Designing an antibody against ComEA, side chain by side chain

A lysine on a loop of the bacterial competence protein ComEA sits where the heavy and light chains of an antibody Fv meet, and each chain offers it an acidic side chain and a tyrosine. The designs below vary that antibody, each starting from the best design so far. Every structure and every effect on binding described here is predicted by computation, not measured.

The target: MSTHLSVRRAVQVLICSLLPASVWAGPVDINSADAATIAKELQGIGLSKAQDIVEYREKNGAFKSADELRKIKGIGAKTLERNRVNIRMDSATAGARKGG

The starting antibody: VH: EVQLQQSGPELVQPGASVKISCKTSGYALPTYKMHWVKQSHGKSLEWIGGISLLIGYTSYKQSFKDKATLTVDKSSSTAYMELNSLTSEDSAVYYCATYGFDYWGQGTLVTVSA VL: DILLTQSPAILSVSPGERVSFSCRASQSVDEDLHWFQQRINGSPRLLIEYADELASGIPSRFSGSGSGTDFTLTINSVESEDIADYYCQQDWDYPHTFGSGTKLEIK

A model of the two together, with the target as the first chain:
């Protein structure tokens, strides 16, 4: 059950995960990722705040900039700047402009 | 000037159900989540769950999933919590609170009499 | 569930004294820790949000600090109107949880 993934994956992933930036799963698309992924990839954003991000985009449409995250209570400038390099909006932009 | 007005106190028999209302007014917060919180006499606060007033998403503390049902009537900006199969352990004051917990209702006392 | 442990259960101080309330989380909640005041027969009132941000309308004698697992609420000069129970609360993860509370008494 839970041990099937954690035991085998932990050993193999840890060895591979000593690779630098490739182990850090990299940027997260805040317009398509689920709350669990957002919480995992963005620092200072727990599952509750990540769910608020998902609900915001469902109500208000896709985020147009990373700065729009500050509309969510508890996401201030420090949290935004800490995560800016990992925040993507590719699916909203890529979907609208698919290859140009 | 966000205001949350809850329905009045309830005195009910064991096994019954009760439905508490929380009517919101003001222009900023009814578009977000509404939280429900229990406070038993002389005890701390316990989060029951939350509901989005516009889209109806709900979340519950596991211990309340079979006890509480959260709903919303968007046309009246009113959130509801229904408590079922009441026992004396459900006797408490119940609060609604806005997203961020910055506005709270006045509380609804529920007393389950033997 | 994230357990919030408040200590002490009761603080008894004289008017004008500085008082501090402790809240410890069983795991990191980053800065998603909030403080509430509840006077007798009243609803909870938000004092501090996100560890150190003073809520609207709250007197500046209240302040908060901490991150991760250790948090402090401070009243720098206690007034008689501060007689109340004080609670910490986290919304980092589900379920949201509250501490057991600290009662402030004025001698």
């Amino acid at each position: 059950m839970s041990t099937h993934l954690s035991v085998r994956r932990a050993v193999q992933v840890l060895i591979c995960s000593l690779l630098p930036a490739s182990v850090w799963a990299g940027p997260v698309d805040i317009n398509s990722a689920d709350a669990a992924t957002i919480a995992k990839e963005l620092q200072g954003i727990g599952l509750s705040k990540a769910q608020d991000i998902v609900e915001y985009r469902e109500k208000n449409g896709a985020f147009k900039s990373a700065d729009e995250l500050r509309k969510i209570k508890g996401i201030g400038a420090k949290t935004l700047e800490r995560n800016r390099v990992n925040i993507r909006m590719d699916s909203a932009t890529a979907g609208a402009r698919k290859g140009g | 000037e966000v205001q949350l007005q809850q329905s009045g106190p309830e005195l009910v028999q064991p096994g019954a159900s009760v439905k508490i209302s929380c009517k919101t007014s003001g222009y900023a917060l009814p578009t977000y989540k509404m939280h429900w919180v229990k406070q038993s006499h002389g005890k701390s606060l316990e989060w029951i769950g939350g509901i989005s007033l516009l889209i109806g998403y709900t979340s519950y503390k596991q211990s309340f999933k079979d006890k509480a049902t959260l709903t919303v009537d968007k046309s009246s900006s009113t959130a509801y919590m229904e408590l079922n199969s009441l026992t004396s352990e459900d006797s408490a004051v119940y609060y609604c609170a806005t997203y961020g917990f910055d506005y709270w209702g006045q509380g609804t006392l529920v007393t389950v009499s033997a | 569930d994230i357990l919030l442990t408040q200590s002490p259960a009761i603080l008894s101080v004289s008017p004008g004294e500085r008082v501090s309330f402790s809240c410890r989380a069983s795991q990191s909640v980053d800065e998603d820790l909030h403080w509430f005041q509840q006077r007798i027969n009243g609803s909870p009132r938000l004092l501090i949000e996100y560890a150190d941000e003073l809520a609207s309308g709250i007197p500046s004698r209240f302040s908060g600090s901490g991150s991760g697992t250790d948090f402090t609420l401070t009243i720098n000069s206690v007034e008689s109107e501060d007689i109340a129970d004080y609670y910490c609360q986290q919304d980092w993860d589900y379920p949201h949880t509250f501490g057991s509370g600290t009662k402030l008494e004025i001698k």

Residues are numbered sequentially along each chain, and antibody residues are marked heavy or light. The lysine is target Lys73, which forms salt bridges with heavy Asp102 and light Glu49 and lies against heavy Tyr99 and light Tyr50. The heavy chain also faces an acidic stretch of target helix carrying Asp52, Glu55 and Glu58. The light chain covers target Gly44 to Ser48, where a loop enters that helix, and its Asp32 and Asp30 pair with target Lys49 and Arg82 respectively.

The first design combines heavy Tyr57→Phe with light Tyr50→Phe, and ranks far lower than the start. Both substitutions keep the ring and remove the hydroxyl. Heavy Tyr57 hydrogen bonds to target Glu58, and light Tyr50 to the backbone of target Lys73 and Gly74, so lost polar contacts are a plausible cause. The variant has no reliable bound structure to confirm this.

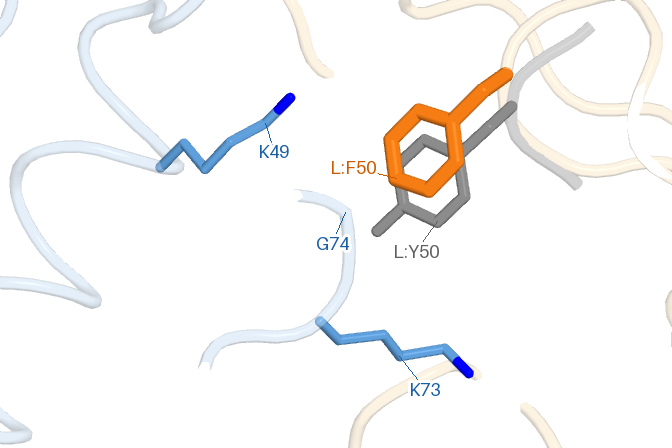
Light Tyr50→Phe laid onto the earlier pose, with the old side chain in gray, the new one in orange and target Lys49, Lys73 and Gly74 in blue. In every panel, a dashed line is a polar contact in that particular model; the text goes by what most predictions agree on, which may be fewer bonds.

Heavy Lys33→Leu, light Trp92→His and light Tyr94→His together are predicted to be strongly deleterious. Leucine cannot replace the lysine's salt bridges to target Asp52 and Glu55. The histidines also offer less surface than the tryptophan lying on target Gly44, Ile45 and Gly46 and the tyrosine on Leu47 and Ser48. Where the new side chains would sit is uncertain.

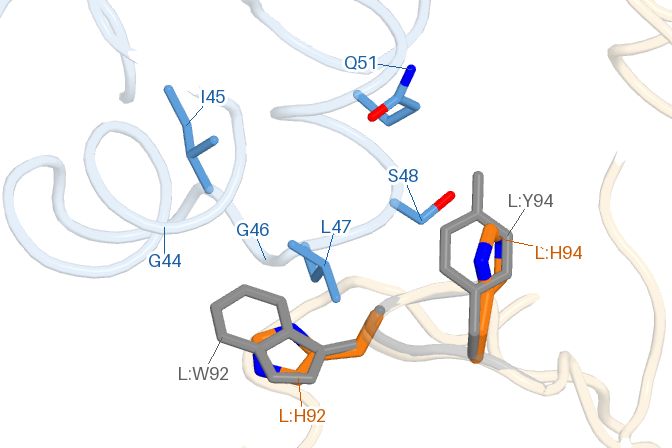
Light Trp92→His and Tyr94→His laid onto the earlier pose, beside target Gly44 to Ser48 and Gln51.

With heavy Lys33→Met and heavy Tyr57→Val, the modelled interaction gets much weaker. Methionine has much of lysine's reach but no charge, and valine cannot supply tyrosine's hydrogen bond to target Glu58. No dependable complex emerges, though hydrophobic side chains seem a poor match for this row of carboxylates.

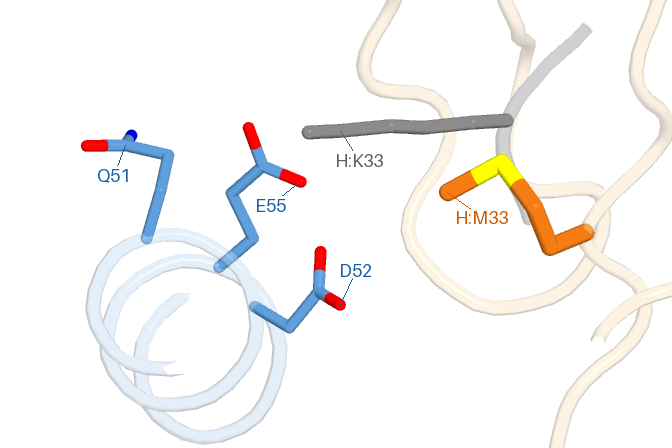
Heavy Lys33→Met beside target Gln51, Asp52 and Glu55.

A design carrying heavy Tyr32→Asp, light Glu49→Trp and light His96→Leu ranks far lower. Heavy Tyr32 only grazes target Lys59, as light His96 does target Ser48, whereas light Glu49, a framework residue, pairs with target Lys73. Trading that charge for a bulky ring is the likeliest problem, but the binding geometry is unresolved and any of the substitutions could contribute.

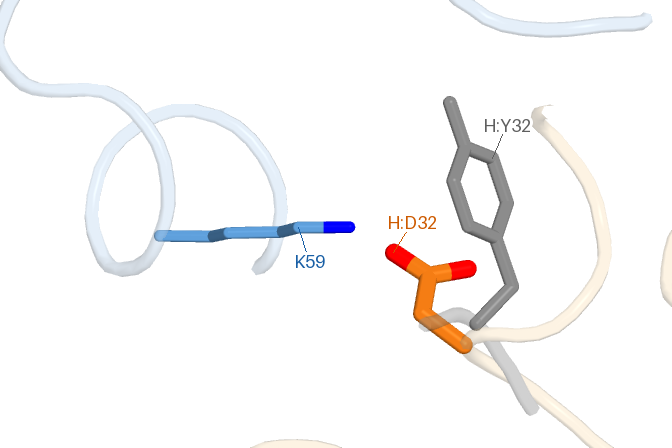
Heavy Tyr32→Asp near target Lys59.

Heavy Leu54→Ala and heavy Tyr57→Arg come next, and the modelled interface improves greatly. The small alanine still rests against target Lys59, as the leucine does. The arginine turns a neutral hydrogen bond with target Glu58 into a salt bridge. A long, positive side chain suits this acidic helix and may explain the gain, although neither substitution is tested alone. Both are carried forward in the new best design so far.

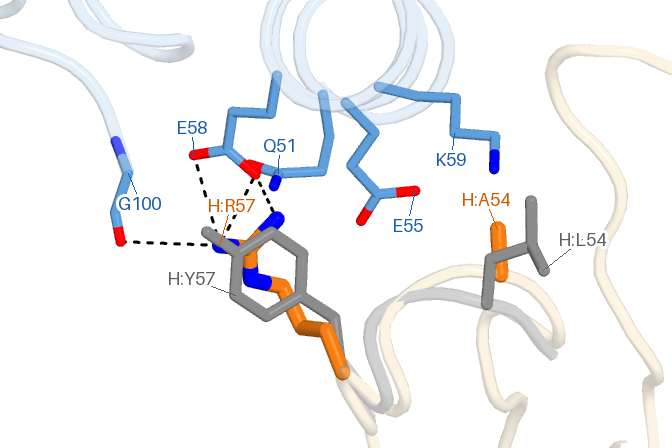
Heavy Tyr57→Arg and Leu54→Ala with target Gln51, Glu55, Glu58 and Lys59.

On that background, heavy Arg57→Asn, light Asp91→Ser and light Tyr94→Thr make the modelled interaction weaker. The salt bridge to target Glu58 disappears, as does the backbone hydrogen bond from light position 91 to target Ser48. Threonine only brushes target Ser48 and Gln51, giving up the tyrosine's packing on Leu47. A new hydrogen bond from heavy Ser52 to target Glu55 apparently does not compensate.

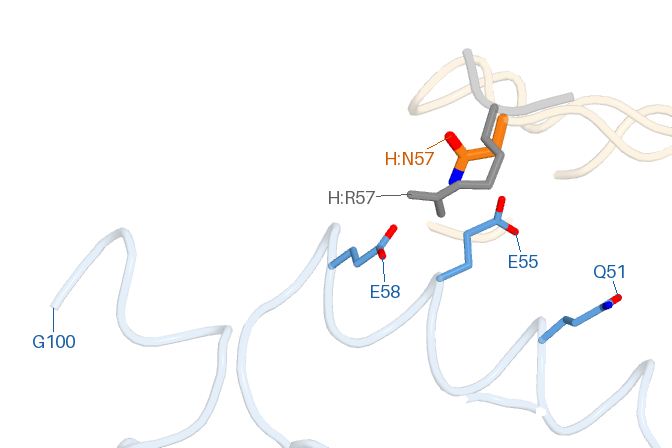
Heavy Arg57→Asn facing target Gln51, Glu55 and Glu58.

Heavy Ser52→Tyr, light Tyr50→Leu and light Trp92→Arg are predicted to be highly deleterious as a set. The new tyrosine lies along the target helix and hydrogen bonds to Asp52, and light Asp93 gains a bond to the backbone of target Leu47. However, heavy Lys33 loses its salt bridge to target Glu55, the leucine misses target Lys73, and the arginine leaves target Gly44, Ile45 and Ser48 behind. Glycine-rich backbone probably suits a broad, flat ring better than a flexible chain.

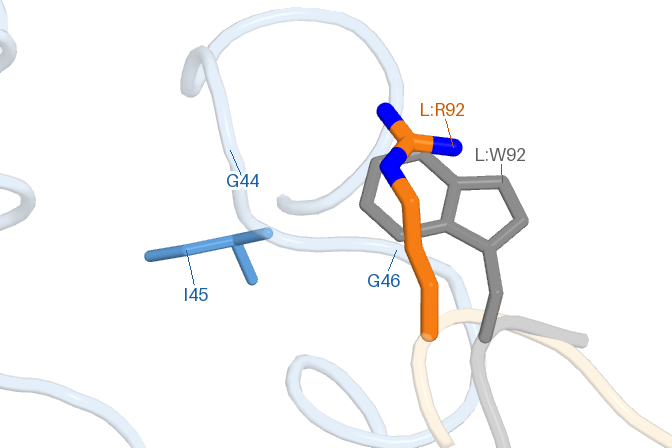
Light Trp92→Arg over target Gly44, Ile45 and Gly46.

After heavy Lys33→Glu, heavy Arg57→Lys and heavy Tyr99→Asn, the modelled interface deteriorates sharply. The antibody cannot be placed reliably, but glutamate would be expected to repel target Asp52 and Glu55, and asparagine lacks the ring that lies against Asp52 and Lys73. In such company, little can be learned about lysine at heavy position 57.

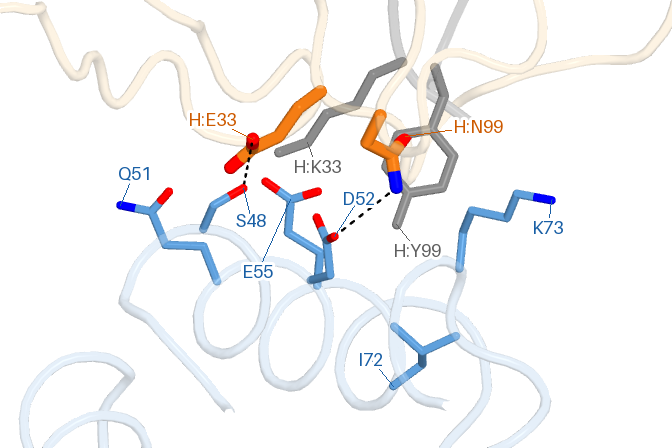
Heavy Tyr99→Asn and Lys33→Glu among target Asp52, Glu55 and Lys73.

Pairing heavy Gly100→Pro with light Tyr94→Leu gives a design that ranks much lower. Proline makes closer contact with target Lys73 than glycine does, but neighbouring heavy Tyr99 stops packing against Lys73 and Asp52, perhaps because proline constrains the loop. The leucine keeps contact with target Ser48 and loses Leu47.

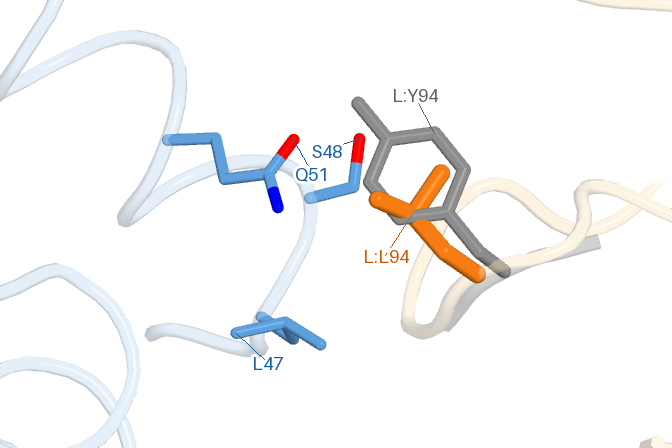
Light Tyr94→Leu beside target Leu47, Ser48 and Gln51.

With light Glu49→Ser and light Tyr94→Trp, the modelled interaction becomes far weaker. Serine removes a charged partner of target Lys73, and tryptophan may be too large for the tyrosine's place against target Leu47 and Ser48. Without a trustworthy pose, both explanations remain tentative.

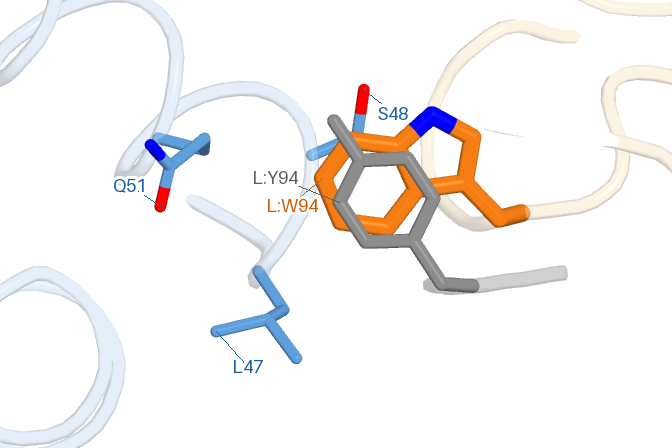
Light Tyr94→Trp with target Leu47, Ser48 and Gln51.

The combination of heavy Ser52→Pro, light Asp32→Tyr and light Asp93→Glu is predicted to be severely deleterious. Of the original residues, only light Asp32 makes a substantial contact, its salt bridge with target Lys49, which tyrosine cannot reproduce. Proline could also distort the heavy loop, though the complex is too uncertain to tell.

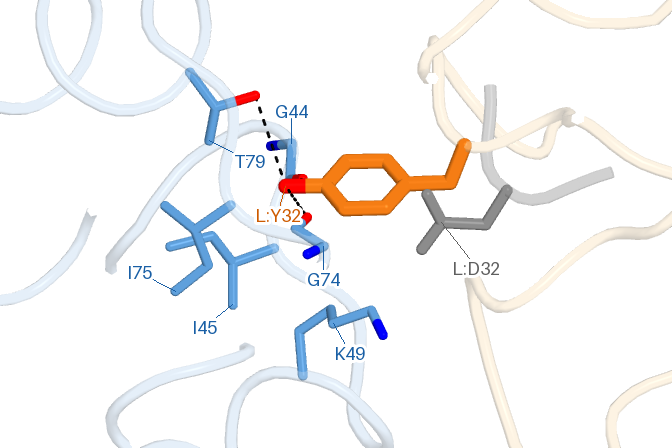
Light Asp32→Tyr near target Gly44, Lys49 and Gly74.

Heavy Arg57→Val with light His96→Phe ranks far below the best design so far. Valine makes no lasting contact with the target, so the salt bridge to Glu58 is gone. Light His96 hydrogen bonds to target Ser48 on this background, while phenylalanine can only lean against it, and the backbone bond between light Trp92 and Ser48 is lost too. This serine seems to favor polar partners.

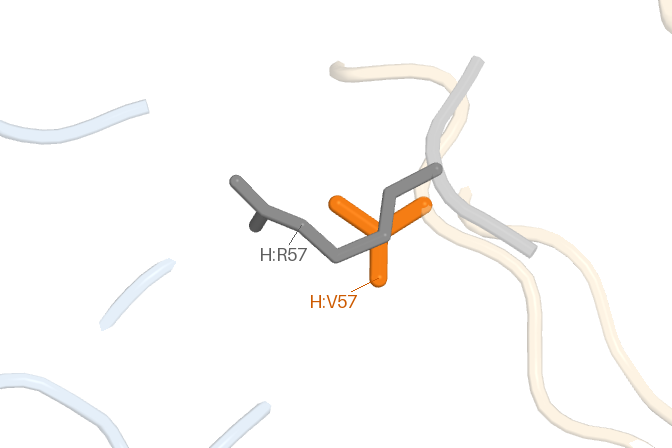
Heavy Arg57→Val with the old antibody laid onto the new pose and no target residue close enough to draw.

At the same positions, heavy Arg57→Thr and light His96→Tyr make the modelled interface deteriorate badly. Both new side chains have hydroxyls, so polarity alone appears insufficient. No convincing pose is found, but threonine is short and uncharged for a partner of target Glu58, and tyrosine may crowd target Ser48.

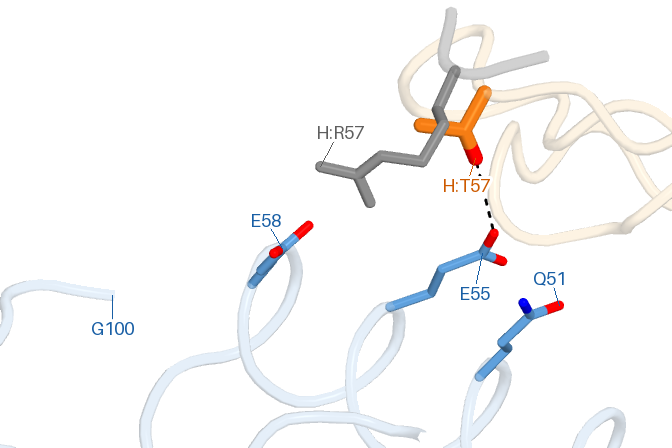
Heavy Arg57→Thr near target Gln51, Glu55 and Glu58.

Heavy Tyr99→Arg and light Asp32→Glu leave the modelled interaction much weaker. Arginine replaces a hydrogen bond to target Asp52 with a salt bridge and still lies against Lys73, while glutamate preserves the salt bridge with target Lys49. The contacts do not explain this result.

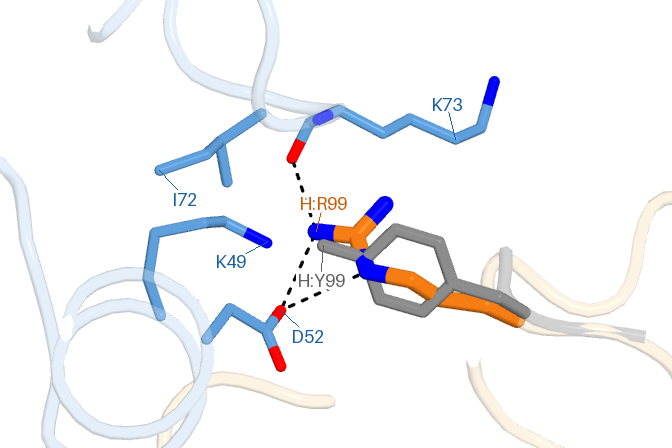
Heavy Tyr99→Arg among target Lys49, Asp52, Ile72 and Lys73, with the old antibody laid onto the new pose.

A design with heavy Arg57→Leu, light Tyr50→Arg and light Tyr94→Lys ranks far lower. The new arginine hydrogen bonds to target Thr79 and the Gly74 backbone, and the lysine to target Gln51. In exchange, the tyrosines' packing on target Lys73 and Leu47 goes, along with the backbone bond from light Asp91 to target Ser48. Leucine touches target Glu55 but cannot pair with Glu58. The added hydrogen bonds seem worth less than what they replace.

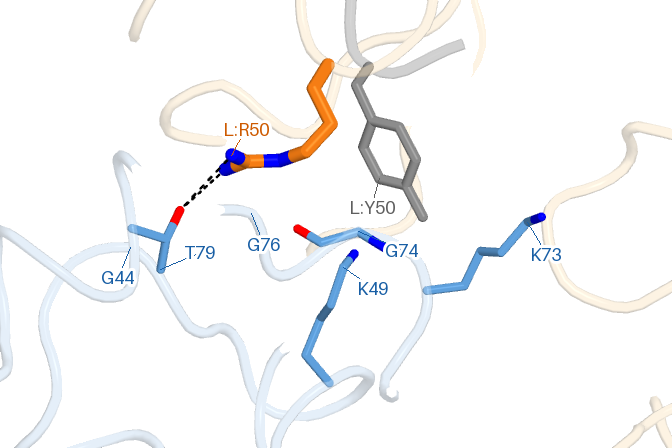
Light Tyr50→Arg beside target Lys73, Gly74 and Thr79.

Heavy Ala28→Asp, heavy Thr31→Ser and heavy Ser52→Asn together are predicted to be beneficial. Asparagine hydrogen bonds to target Glu55, which the shorter serine scarcely reaches, and heavy Tyr32 settles against target Lys59. Heavy position 31 gives up its contact with target Tyr56, and position 28 has no stable contact before or after. The amide's modest extra reach is a plausible, though not isolated, source of the gain. All three substitutions join the best design so far.

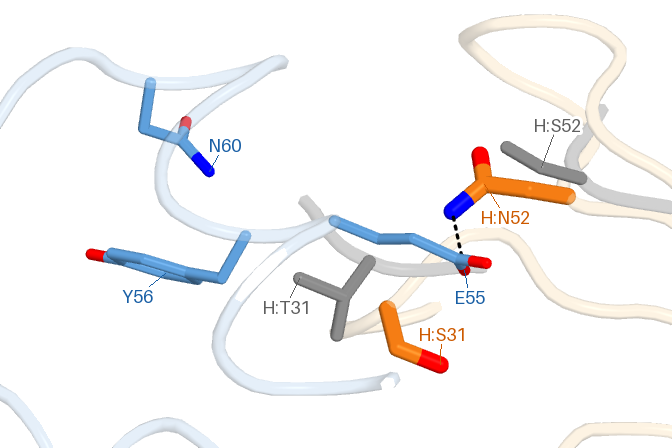
Heavy Ser52→Asn and Thr31→Ser with target Glu55, Tyr56 and Asn60.

Adding heavy Leu29→Phe, heavy Pro30→Thr and heavy Phe101→Tyr makes the modelled interaction stronger. Where proline only skims target Lys71, the threonine's backbone hydrogen bonds to target Lys59, and light Tyr94 extends its packing to target Gln51. Meanwhile heavy Tyr32 loses its packing on Lys59, and heavy Tyr99 lets go of target Asp52. Neither new aromatic residue steadily touches the target, so any effect of theirs is probably on loop shape. This becomes the best design so far.

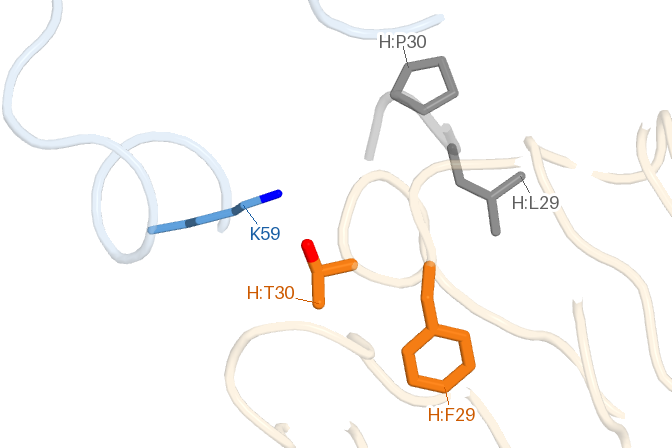
Heavy Pro30→Thr and Leu29→Phe near target Lys59, with the old antibody laid onto the new pose.

With heavy Thr30→Pro, heavy Asn52→Ser and heavy Ala54→Phe, the modelled interface deteriorates. The returns to proline and serine remove the hydrogen bonds to target Lys59 and Glu55, which fits the idea that those bonds help. Phenylalanine rests on Lys59 as alanine does, but heavy Ile55 loses its packing there, as do heavy Arg57 on target Glu55 and light Tyr94 on target Gln51. Heavy Tyr99 regains its hold on target Asp52, apparently without making up the difference.

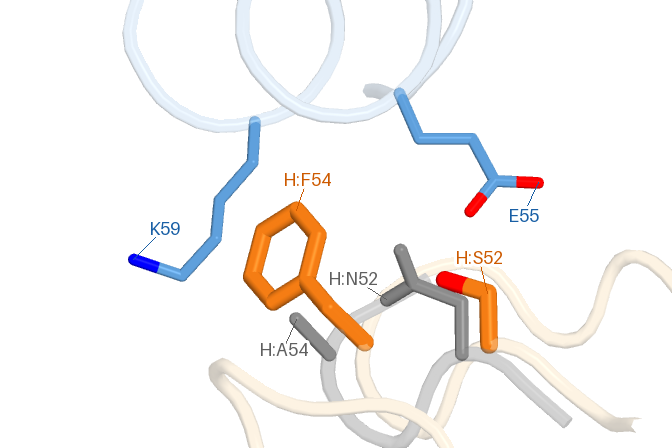
Heavy Ala54→Phe and Asn52→Ser beside target Glu55 and Lys59.

The best design overall ranks far higher than the start and has a confidently predicted interface. It leaves the light chain unchanged and carries heavy Ala28→Asp, Leu29→Phe, Pro30→Thr, Thr31→Ser, Ser52→Asn, Leu54→Ala, Tyr57→Arg and Phe101→Tyr.

Its sequence: VH: EVQLQQSGPELVQPGASVKISCKTSGYDFTSYKMHWVKQSHGKSLEWIGGINLAIGRTSYKQSFKDKATLTVDKSSSTAYMELNSLTSEDSAVYYCATYGYDYWGQGTLVTVSA VL: DILLTQSPAILSVSPGERVSFSCRASQSVDEDLHWFQQRINGSPRLLIEYADELASGIPSRFSGSGSGTDFTLTINSVESEDIADYYCQQDWDYPHTFGSGTKLEIK

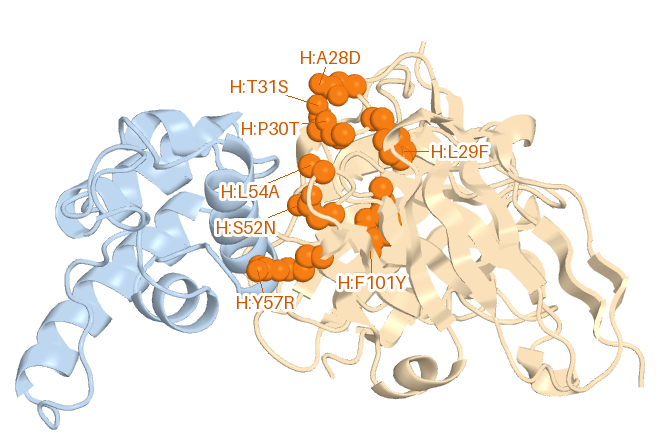
The whole final complex, with the target in pale blue, the antibody in pale orange and the side chains that differ from the start as orange spheres.

Along ComEA's acidic helix, the predictions favor long positive side chains and a compact hydrogen bond donor: heavy Lys33 for target Asp52 and Glu55, heavy Arg57 for Glu58, and heavy Asn52 for Glu55. Around target Lys59, they favor the backbone bond from heavy Thr30 and packing from heavy Ile55, with alanine sufficient at heavy position 54. Target Lys73 is best served by acids at heavy 102 and light 49 with heavy Tyr99 alongside, and target Lys49 by light Asp32. Elsewhere the preference is for rings: light Trp92 over target Gly44 to Gly46, light Tyr50 on Gly74, light Tyr94 on Leu47, Ser48 and Gln51, and light His96 as a polar partner for Ser48.

Because the substitutions come in groups, these preferences are inferences from patterns. The predictions argue against removing or reversing the matched charges, against short or hydrophobic residues opposite target Glu58, and against trading the interface's aromatic rings for flexible charged side chains, even when the trade adds a hydrogen bond or a salt bridge.